The starting design was a nanobody that sat against the helices and an adjoining loop of its target, a YbaB/EbfC family DNA-binding protein from Actinomycetes. All structures and binding outcomes described here were computed rather than measured.

The target sequence was: MVDVMGRTPEEFEEMLNAQIAEAERKAAAMNEFVATLESARVTGFDSRREVEVEVNQEGTMTRVSIDDEALEGSTSDLEEAIMEAYSDAGKNMSRFLREQGHRQFGGGDSAMGEFVDQISSRLEQLGR

The nanobody began as: EVQLVESGGGLVQAGGSLRLSCVASGITIGSYMMAWYRQPPGNERDWVATIMRLGTFYADSVKGRFTVSRDNAKNTLYLQMNSLEPEDTATYYCWDLRRNIWGQGTLVTVSS

Folding the sequences together gives this model.
């Protein structure tokens, strides 16, 4: 009652079921991560916290909020505050995605780890 | 029916080039995230490249040699592979990450 590899029918079935279960687990983890990426929104602030910028996972500004105090300076001051807030939002999104990547893949999936690291690095460059 | 169909694989000598195509049918691949993976003989699938609105991203093992691109008018994802090495031998799959749809794969064999 063994196959060509010396396995009993019961051992072969157990091995096949384990491979199927692992594939399903990997697919589910990937789907959850993609859903997290597509829905993710984080914010950042300038150093005085007078300007808030929201970004998505692509680095798109999805919302800008400017306190009245930010309007008391020059236009150059405001421009600088907006760029600072955008850069901060990118760094916060990078941190969020690294945390989600670790949670979903346990830090042991080097292929997905490389992807997460590269997208995160790009997000850290926003506003520059 | 929704399908991704890869083509362009084959046998090539080390140092050569190939361009893989992934044509979608039944869906529009204008999504933000499409990827190439590869499965070397006897091994698990490895990530190769991803294209999204933020840009293109590559595994360290292929960076500088491979280029992913997309032609939305032709509903096609491309992988240009240059300076091929025997270690690049694998079945290459395209993947629509958003819809979790894989192609059937195309075999690339790089001989020394």
């Amino acid at each position: 009652m063994v196959d060509v590899m010396g396995r009993t029918p019961e051992e072969f079935e157990e091995m096949l079921n384990a491979q199927i279960a692992e594939a399903e687990r990997k697919a589910a983890a990937m789907n959850e991560f993609v859903a997290t990426l597509e829905s993710a929104r984080v914010t950042g602030f300038d150093s005085r916290r007078e300007v808030e910028v929201e970004v998505n996972q692509e680095g798109t500004m999805t919302r800008v909020s400017i306190d009245d105090e930010a309007l008391e300076g020059s236009t150059s001051d405001l421009e600088e505050a907006i760029m600072e807030a955008y850069s901060d939002a990118g760094k916060n999104m990078s941190r969020f995605l690294r945390e989600q990547g670790h949670r979903q893949f346990g830090g042991g999936d080097s292929a997905m780890g490389e992807f997460v690291d590269q997208i995160s690095s790009r997000l850290e460059q926003l506003g520059r | 029916e929704v399908q991704l169909v890869e083509s362009g694989g084959g046998l090539v000598q080390a140092g050569g080039s190939l361009r893989l195509s992934c044509v979608a049918s039944g869906i529009t691949i204008g999504s933000y995230m499409m990827a190439w993976y590869r499965q070397p003989p006897g091994n698990e699938r490895d990530w190769v490249a991803t294209i999204m609105r933020l840009g293109t991203f590559y595994a360290d093992s292929v960076k500088g040699r491979f280029t992913v691109s997309r032609d939305n008018a032709k509903n096609t994802l491309y992988l240009q592979m240059n300076s091929l090495e025997p270690e690049d031998t694998a079945t290459y799959y395209c993947w629509d990450l958003r819809r979790n749809i894989w192609g059937q794969g195309t075999l690339v064999t790089v001989s020394s």

Numbering runs sequentially along each chain, with no antibody scheme applied. In the nanobody's CDR2, T50, M52 and F57 gathered around target F115, with the latter two also reaching target I119, while R53 and L54 lay against the target's loop residue E58. Framework W47 rested on target A111, E114 and F115. CDR3 followed another helix, where W95, L97, R98 and N100 met target M30, V34, E38 and N31, respectively. Each round mutated the working design, meaning the best nanobody so far.

Round one, F57→Q/N100→A, was predicted to weaken binding greatly. Binder F57 had covered target F115, Q118, I119 and R122, and binder N100 had hydrogen-bonded to target N31. The variant could not be placed reliably, so its contacts were unknown. Either a polar group on a greasy patch or the loss of a hydrogen-bonding side chain could have been responsible.

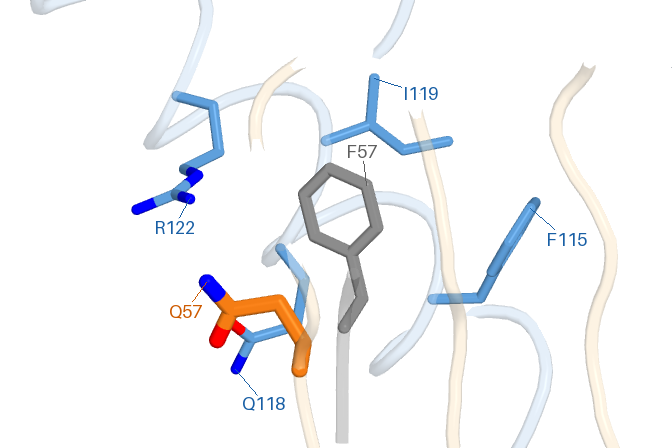
Binder F57→Q is shown with the old side chain in gray, the new one in orange, and target F115, Q118, I119 and R122 in blue. Throughout, dashed lines are the polar contacts of just the one model drawn; the text goes by what most predictions agree on, which may be fewer bonds.

With T50→S/F57→I, predicted binding again weakened sharply, and no dependable pose emerged. Both original residues had touched target F115. Serine lacks threonine's methyl group and isoleucine branches close to the backbone, so either may have covered that ring less well.

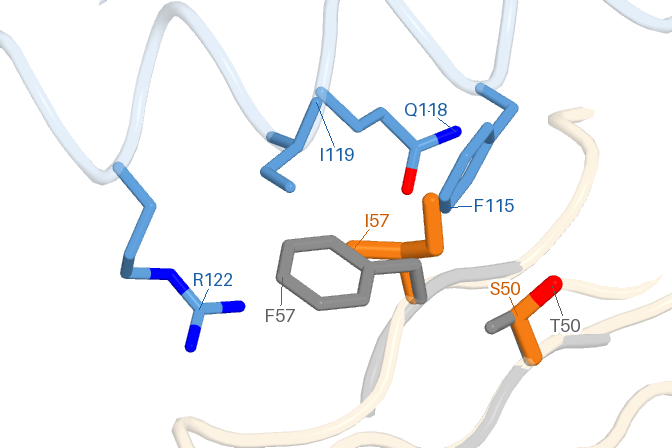
Binder T50→S/F57→I is overlaid on the earlier pose beside target F115, Q118, I119 and R122.

Round three tried M52→L alone, which was predicted to weaken binding. The methionine had lain among target E58, F115 and I119, whereas the leucine variant's position was uncertain. Since both side chains are hydrophobic and similar in size, shape probably mattered.

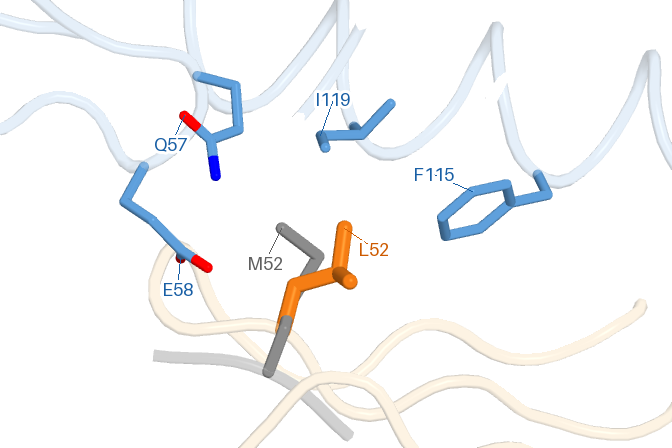
Binder M52→L is superimposed on the earlier pose with target Q57, E58, F115 and I119.

In CDR3, N100→F also weakened predicted binding. Asparagine had rested against target N31 and hydrogen-bonded to it, an amide pairing that a phenyl ring cannot reproduce. That was a plausible cause, though there was no trustworthy pose to confirm it.

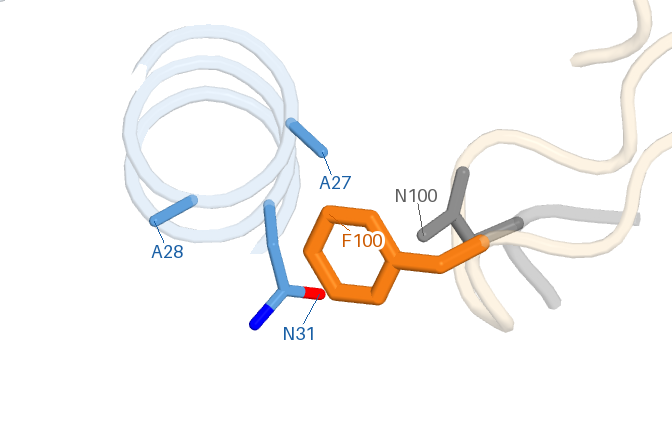
Binder N100→F appears beside target A27, A28 and N31.

Next came M52→V, and modelled binding was much weaker, with no settled placement. A short, branched valine probably could not span target E58, F115 and I119 as methionine had. The starting nanobody remained the working design.

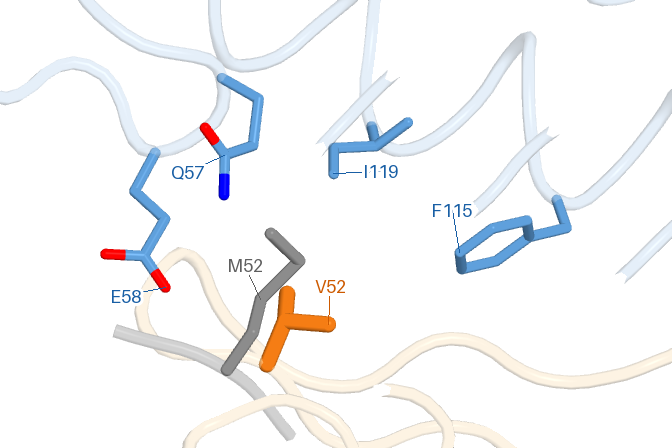
Binder M52→V is shown among target Q57, E58, F115 and I119.

Round six, G55→T/R98→H, was predicted to strengthen binding and became the working design. In CDR2, glycine had only grazed target R122, while threonine leaned on it and made both backbone and side-chain hydrogen bonds to target E58. In CDR3, histidine replaced the salt bridge to target E38 with a hydrogen bond.

Elsewhere, framework W47, D60 and K63 gained contacts with target Q118, while binder E44 lost its salt bridge to target K26 and binder L54 let go of target R122. A better hold on the target loop may have helped, but the two mutations' contributions could not be separated.

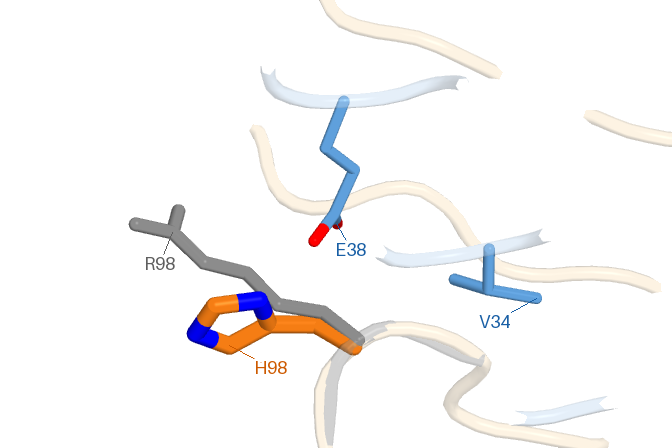
Binder R98→H is shown with target V34 and E38.

T55→V/L97→S followed, strengthened predicted binding further, and was carried forward. Valine lay against target E58 without threonine's hydrogen bonds. Serine kept leucine's contact with target V34 and added a hydrogen bond to target E38, as binder H98 lost its own. Binder M33 and W95 also reached target V34, although the contacts of binder T56 with target R122 and binder W95 with target M112 were lost. A small hydroxyl may have suited this acidic edge, but neither mutation could be credited alone.

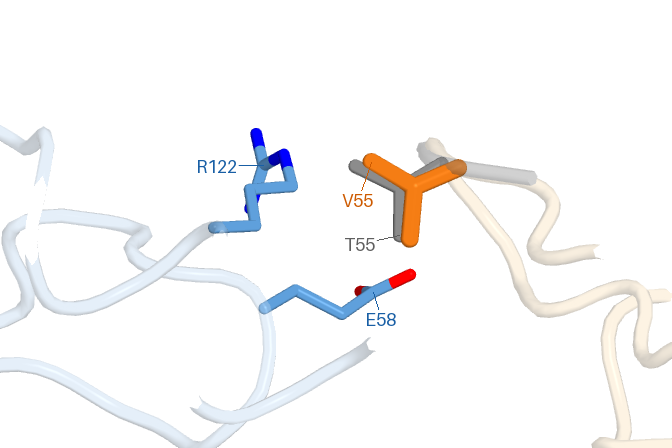
Binder T55→V appears alongside target E58 and R122.

For R53→N/L54→N, the prediction was far weaker binding. Both original residues had made backbone hydrogen bonds to target E58, and the leucine had also pressed against it. No reliable complex was obtained. Asparagines could in principle keep backbone bonds, so the pair may have altered the shape of CDR2 or removed useful packing.

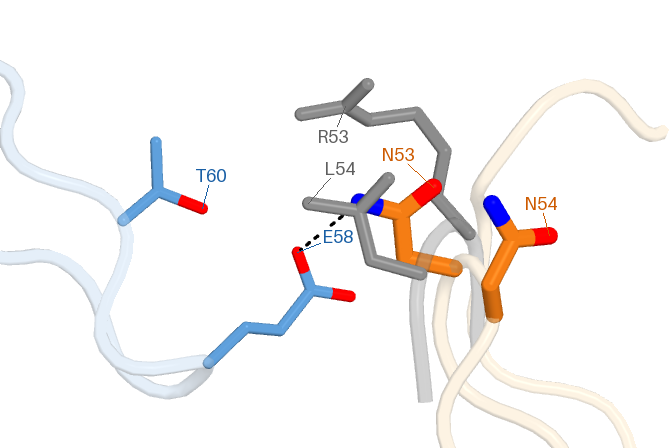
Binder R53→N/L54→N is shown near target E58 and T60.

Round nine made the single mutation F57→L, which was predicted to strengthen binding and was kept. By then the phenylalanine lay against target Q118, I119 and R122, whereas leucine settled on target F115 and I119. An aromatic ring was evidently unnecessary, and leucine seemed to fit that hydrophobic pair better.

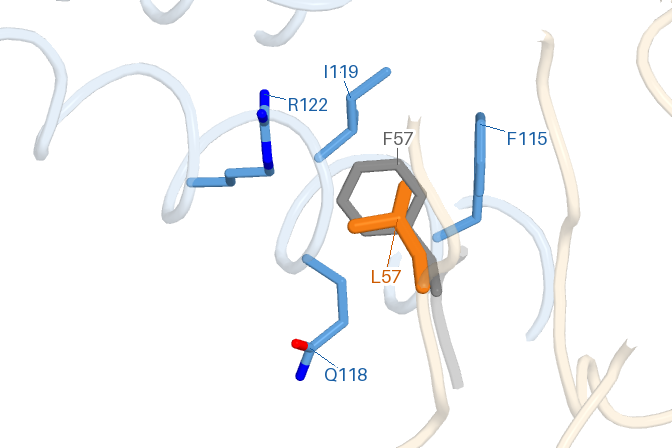
Binder F57→L is shown against target F115, Q118, I119 and R122.

A large loss of predicted binding followed M52→W/V55→D, leaving no credible pose. Binder M52 had touched target Q57, E58 and I119, while binder V55 had contacted target R122 and E58, now with a backbone hydrogen bond to the latter. Tryptophan may have been too bulky, or aspartate may have been repelled by the glutamate.

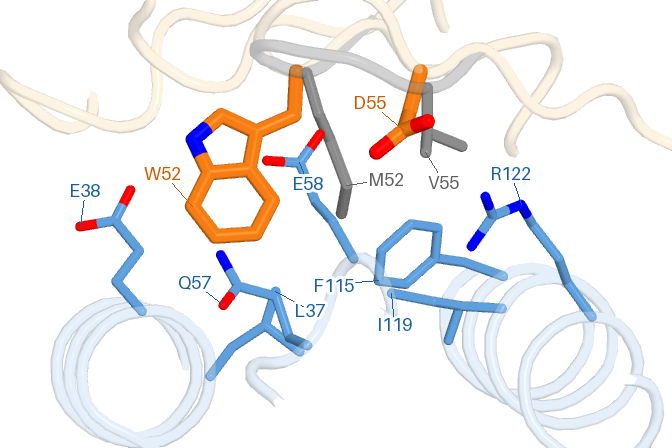
Binder M52→W/V55→D is laid onto the earlier pose among target residues including Q57, E58, F115, I119 and R122.

Round eleven, R53→H/L57→V, was likewise expected to weaken binding severely. Binder R53 had made a backbone hydrogen bond to target E58, and binder L57 had covered target F115 and I119. Valine may have fallen short of that patch, but with two mutations and an unresolved placement, the cause stayed open.

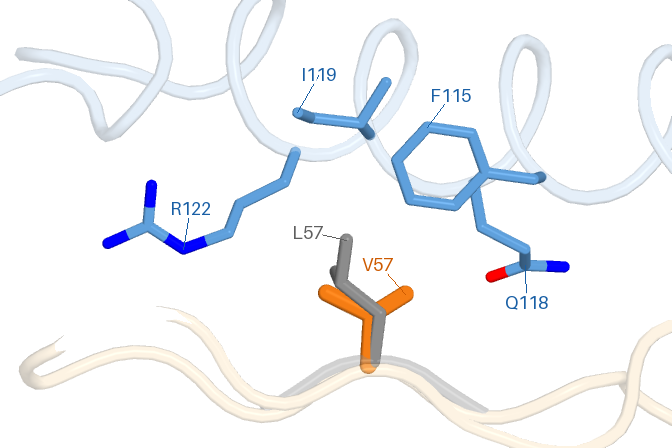
Binder L57→V is overlaid on the earlier pose with target F115, Q118, I119 and R122.

The reversal V55→T left predicted binding about the same, so valine stayed. Threonine preserved the backbone bond to target E58 and the packing against target E58 and R122, and added a side-chain hydrogen bond to the glutamate. That bond perhaps only repaid the cost of taking a hydroxyl out of water. The tie also hinted that L97→S had mattered more in round seven, although the background had since changed.

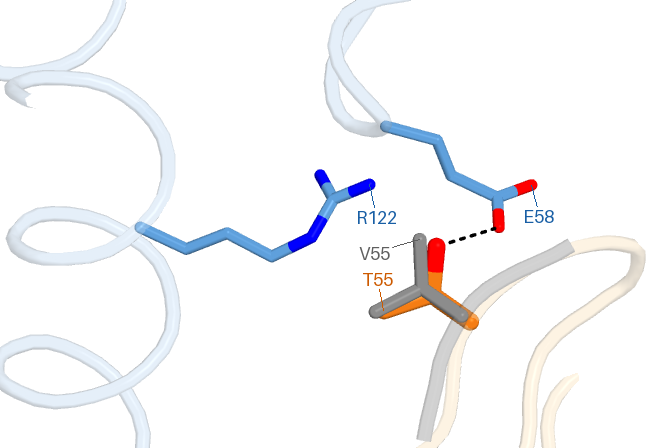
Binder V55→T is shown beside target E58 and R122.

Round thirteen repeated M52→L in the newer working design, where it was predicted to weaken binding greatly. Methionine had been touching target Q57, E58 and I119, and the leucine variant again found no convincing position. This supported the inference that the site favored a flexible, unbranched chain.

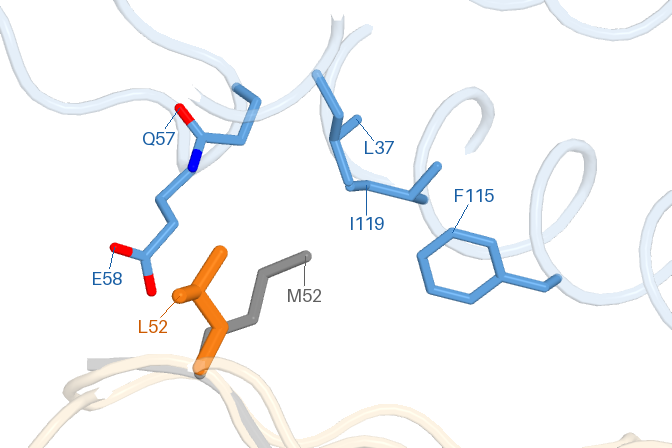
Binder M52→L is superimposed on the earlier pose near target L37, Q57, E58, F115 and I119.

Y58→F, in CDR2, made no appreciable difference to predicted binding and was not adopted. Both rings merely brushed target Q118, so the tyrosine hydroxyl appeared to contribute little.

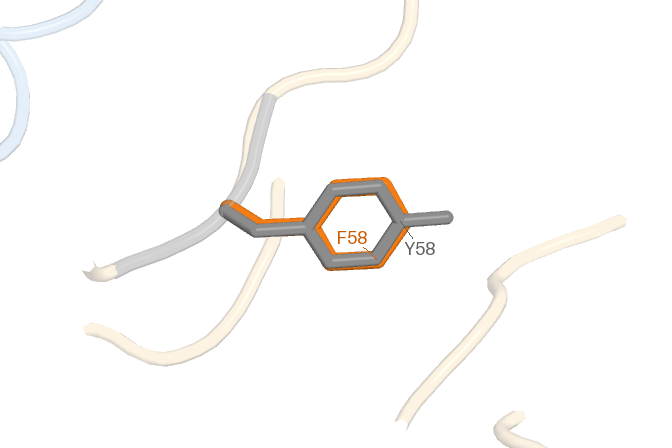
Binder Y58→F is shown with no target residue near enough to be drawn.

In round fifteen, W95→Q was predicted to strengthen binding, and it joined the working design. The CDR3 tryptophan had rested on target M30 and V34, while glutamine scarcely reached M30, so the local contacts did not explain the gain.

Removing the bulky ring may have let neighbors resettle. Binder M33 gained target F115 while losing L37, and binder H98 regained its packing and hydrogen bond with target E38. Against that, binder S97 left target V34, and binder N100 lost a hydrogen bond to the backbone of target A27.

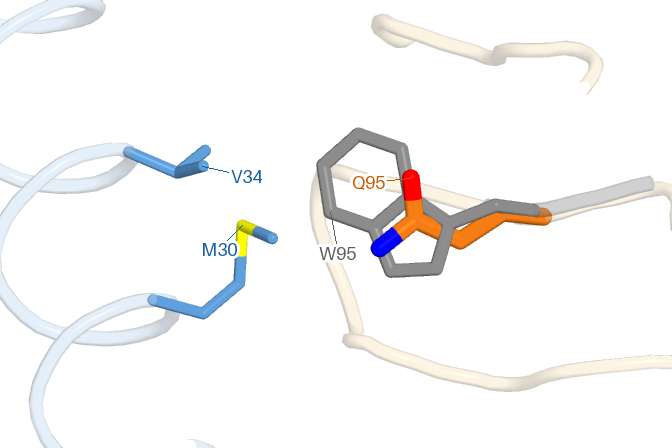
Binder W95→Q appears with target M30 and V34.

Computed binding weakened with T50→A/H98→R. Alanine still touched target F115, arginine exchanged histidine's hydrogen bond to target E38 for a salt bridge, and binder S97 returned to target V34. These contacts offered no clear reason for the loss, and either mutation could have caused it.

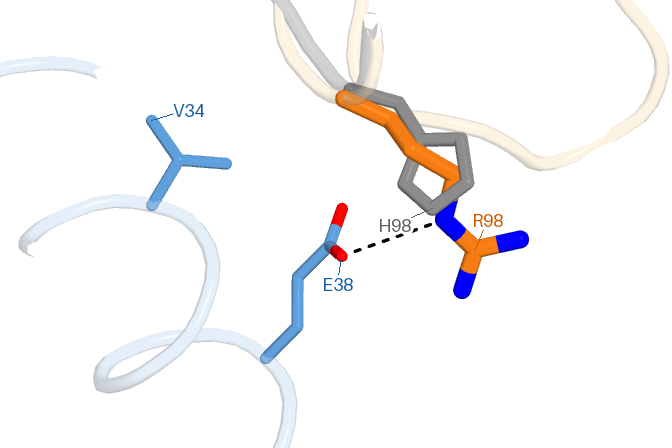
Binder H98→R is shown next to target V34 and E38.

Round seventeen, M52→Y/H98→R, was predicted to weaken binding by a wide margin. Methionine had contacted target E58 and I119, and histidine had hydrogen-bonded to target E38, but the variant's interface could not be established. Crowding by tyrosine would fit the other results at binder position 52, though arginine may have contributed.

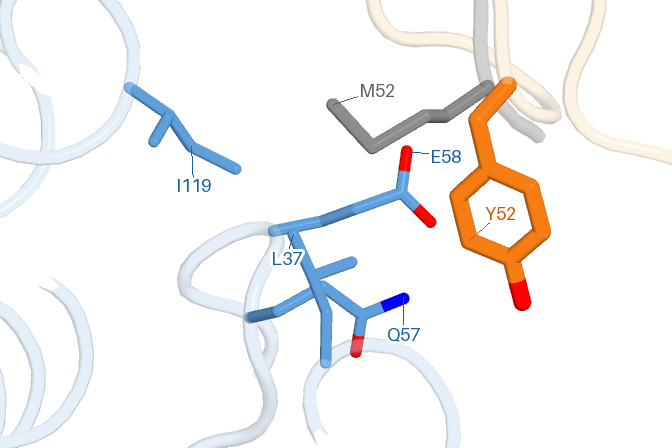
Binder M52→Y is laid onto the earlier pose beside target L37, Q57, E58 and I119.

The best design overall was therefore the one from round fifteen, carrying G55→V/F57→L/W95→Q/L97→S/R98→H. It was predicted to bind far more strongly than the starting nanobody, and its interface was modelled with confidence.

Its sequence was: EVQLVESGGGLVQAGGSLRLSCVASGITIGSYMMAWYRQPPGNERDWVATIMRLVTLYADSVKGRFTVSRDNAKNTLYLQMNSLEPEDTATYYCQDSHRNIWGQGTLVTVSS

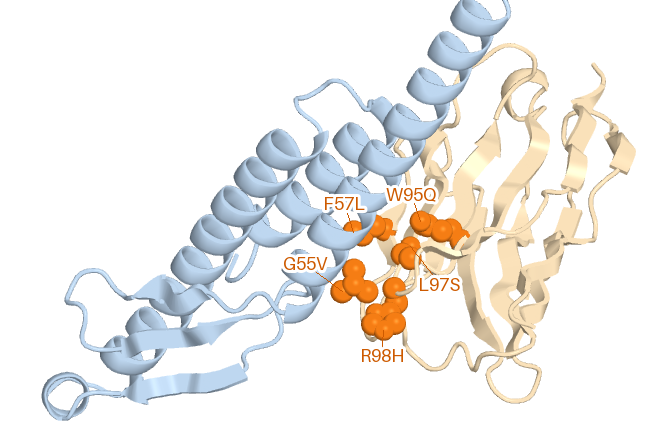
The whole final complex is shown with the target in pale blue, the binder in pale orange, and side chains that differ from the start as orange spheres.

Taken together, the predictions favored a binder that covered target F115 and I119 with well-fitted, largely nonpolar side chains, supplied by M33, W47, T50, M52 and L57. Binder position 52 favored methionine: leucine and valine each fared worse alone, and aromatic residues did so in paired mutations. At binder position 57, leucine beat phenylalanine, while glutamine, isoleucine and valine appeared only in pairs that fared badly.

Around that core, the favored design held target E58 through backbone hydrogen bonds from binder positions 53 to 55, with valine or threonine equally acceptable at 55, and met target Q118 with framework D60 and K63. In CDR3 the predictions leaned polar, with glutamine over tryptophan at 95, serine at 97, H98 facing target E38, and N100 facing target N31, although the serine and histidine were never tested alone. They argued against branching or bulk at binder position 52, paired asparagines at 53 and 54, and phenylalanine at 100, and against assuming that an extra hydrogen bond or salt bridge would improve a design.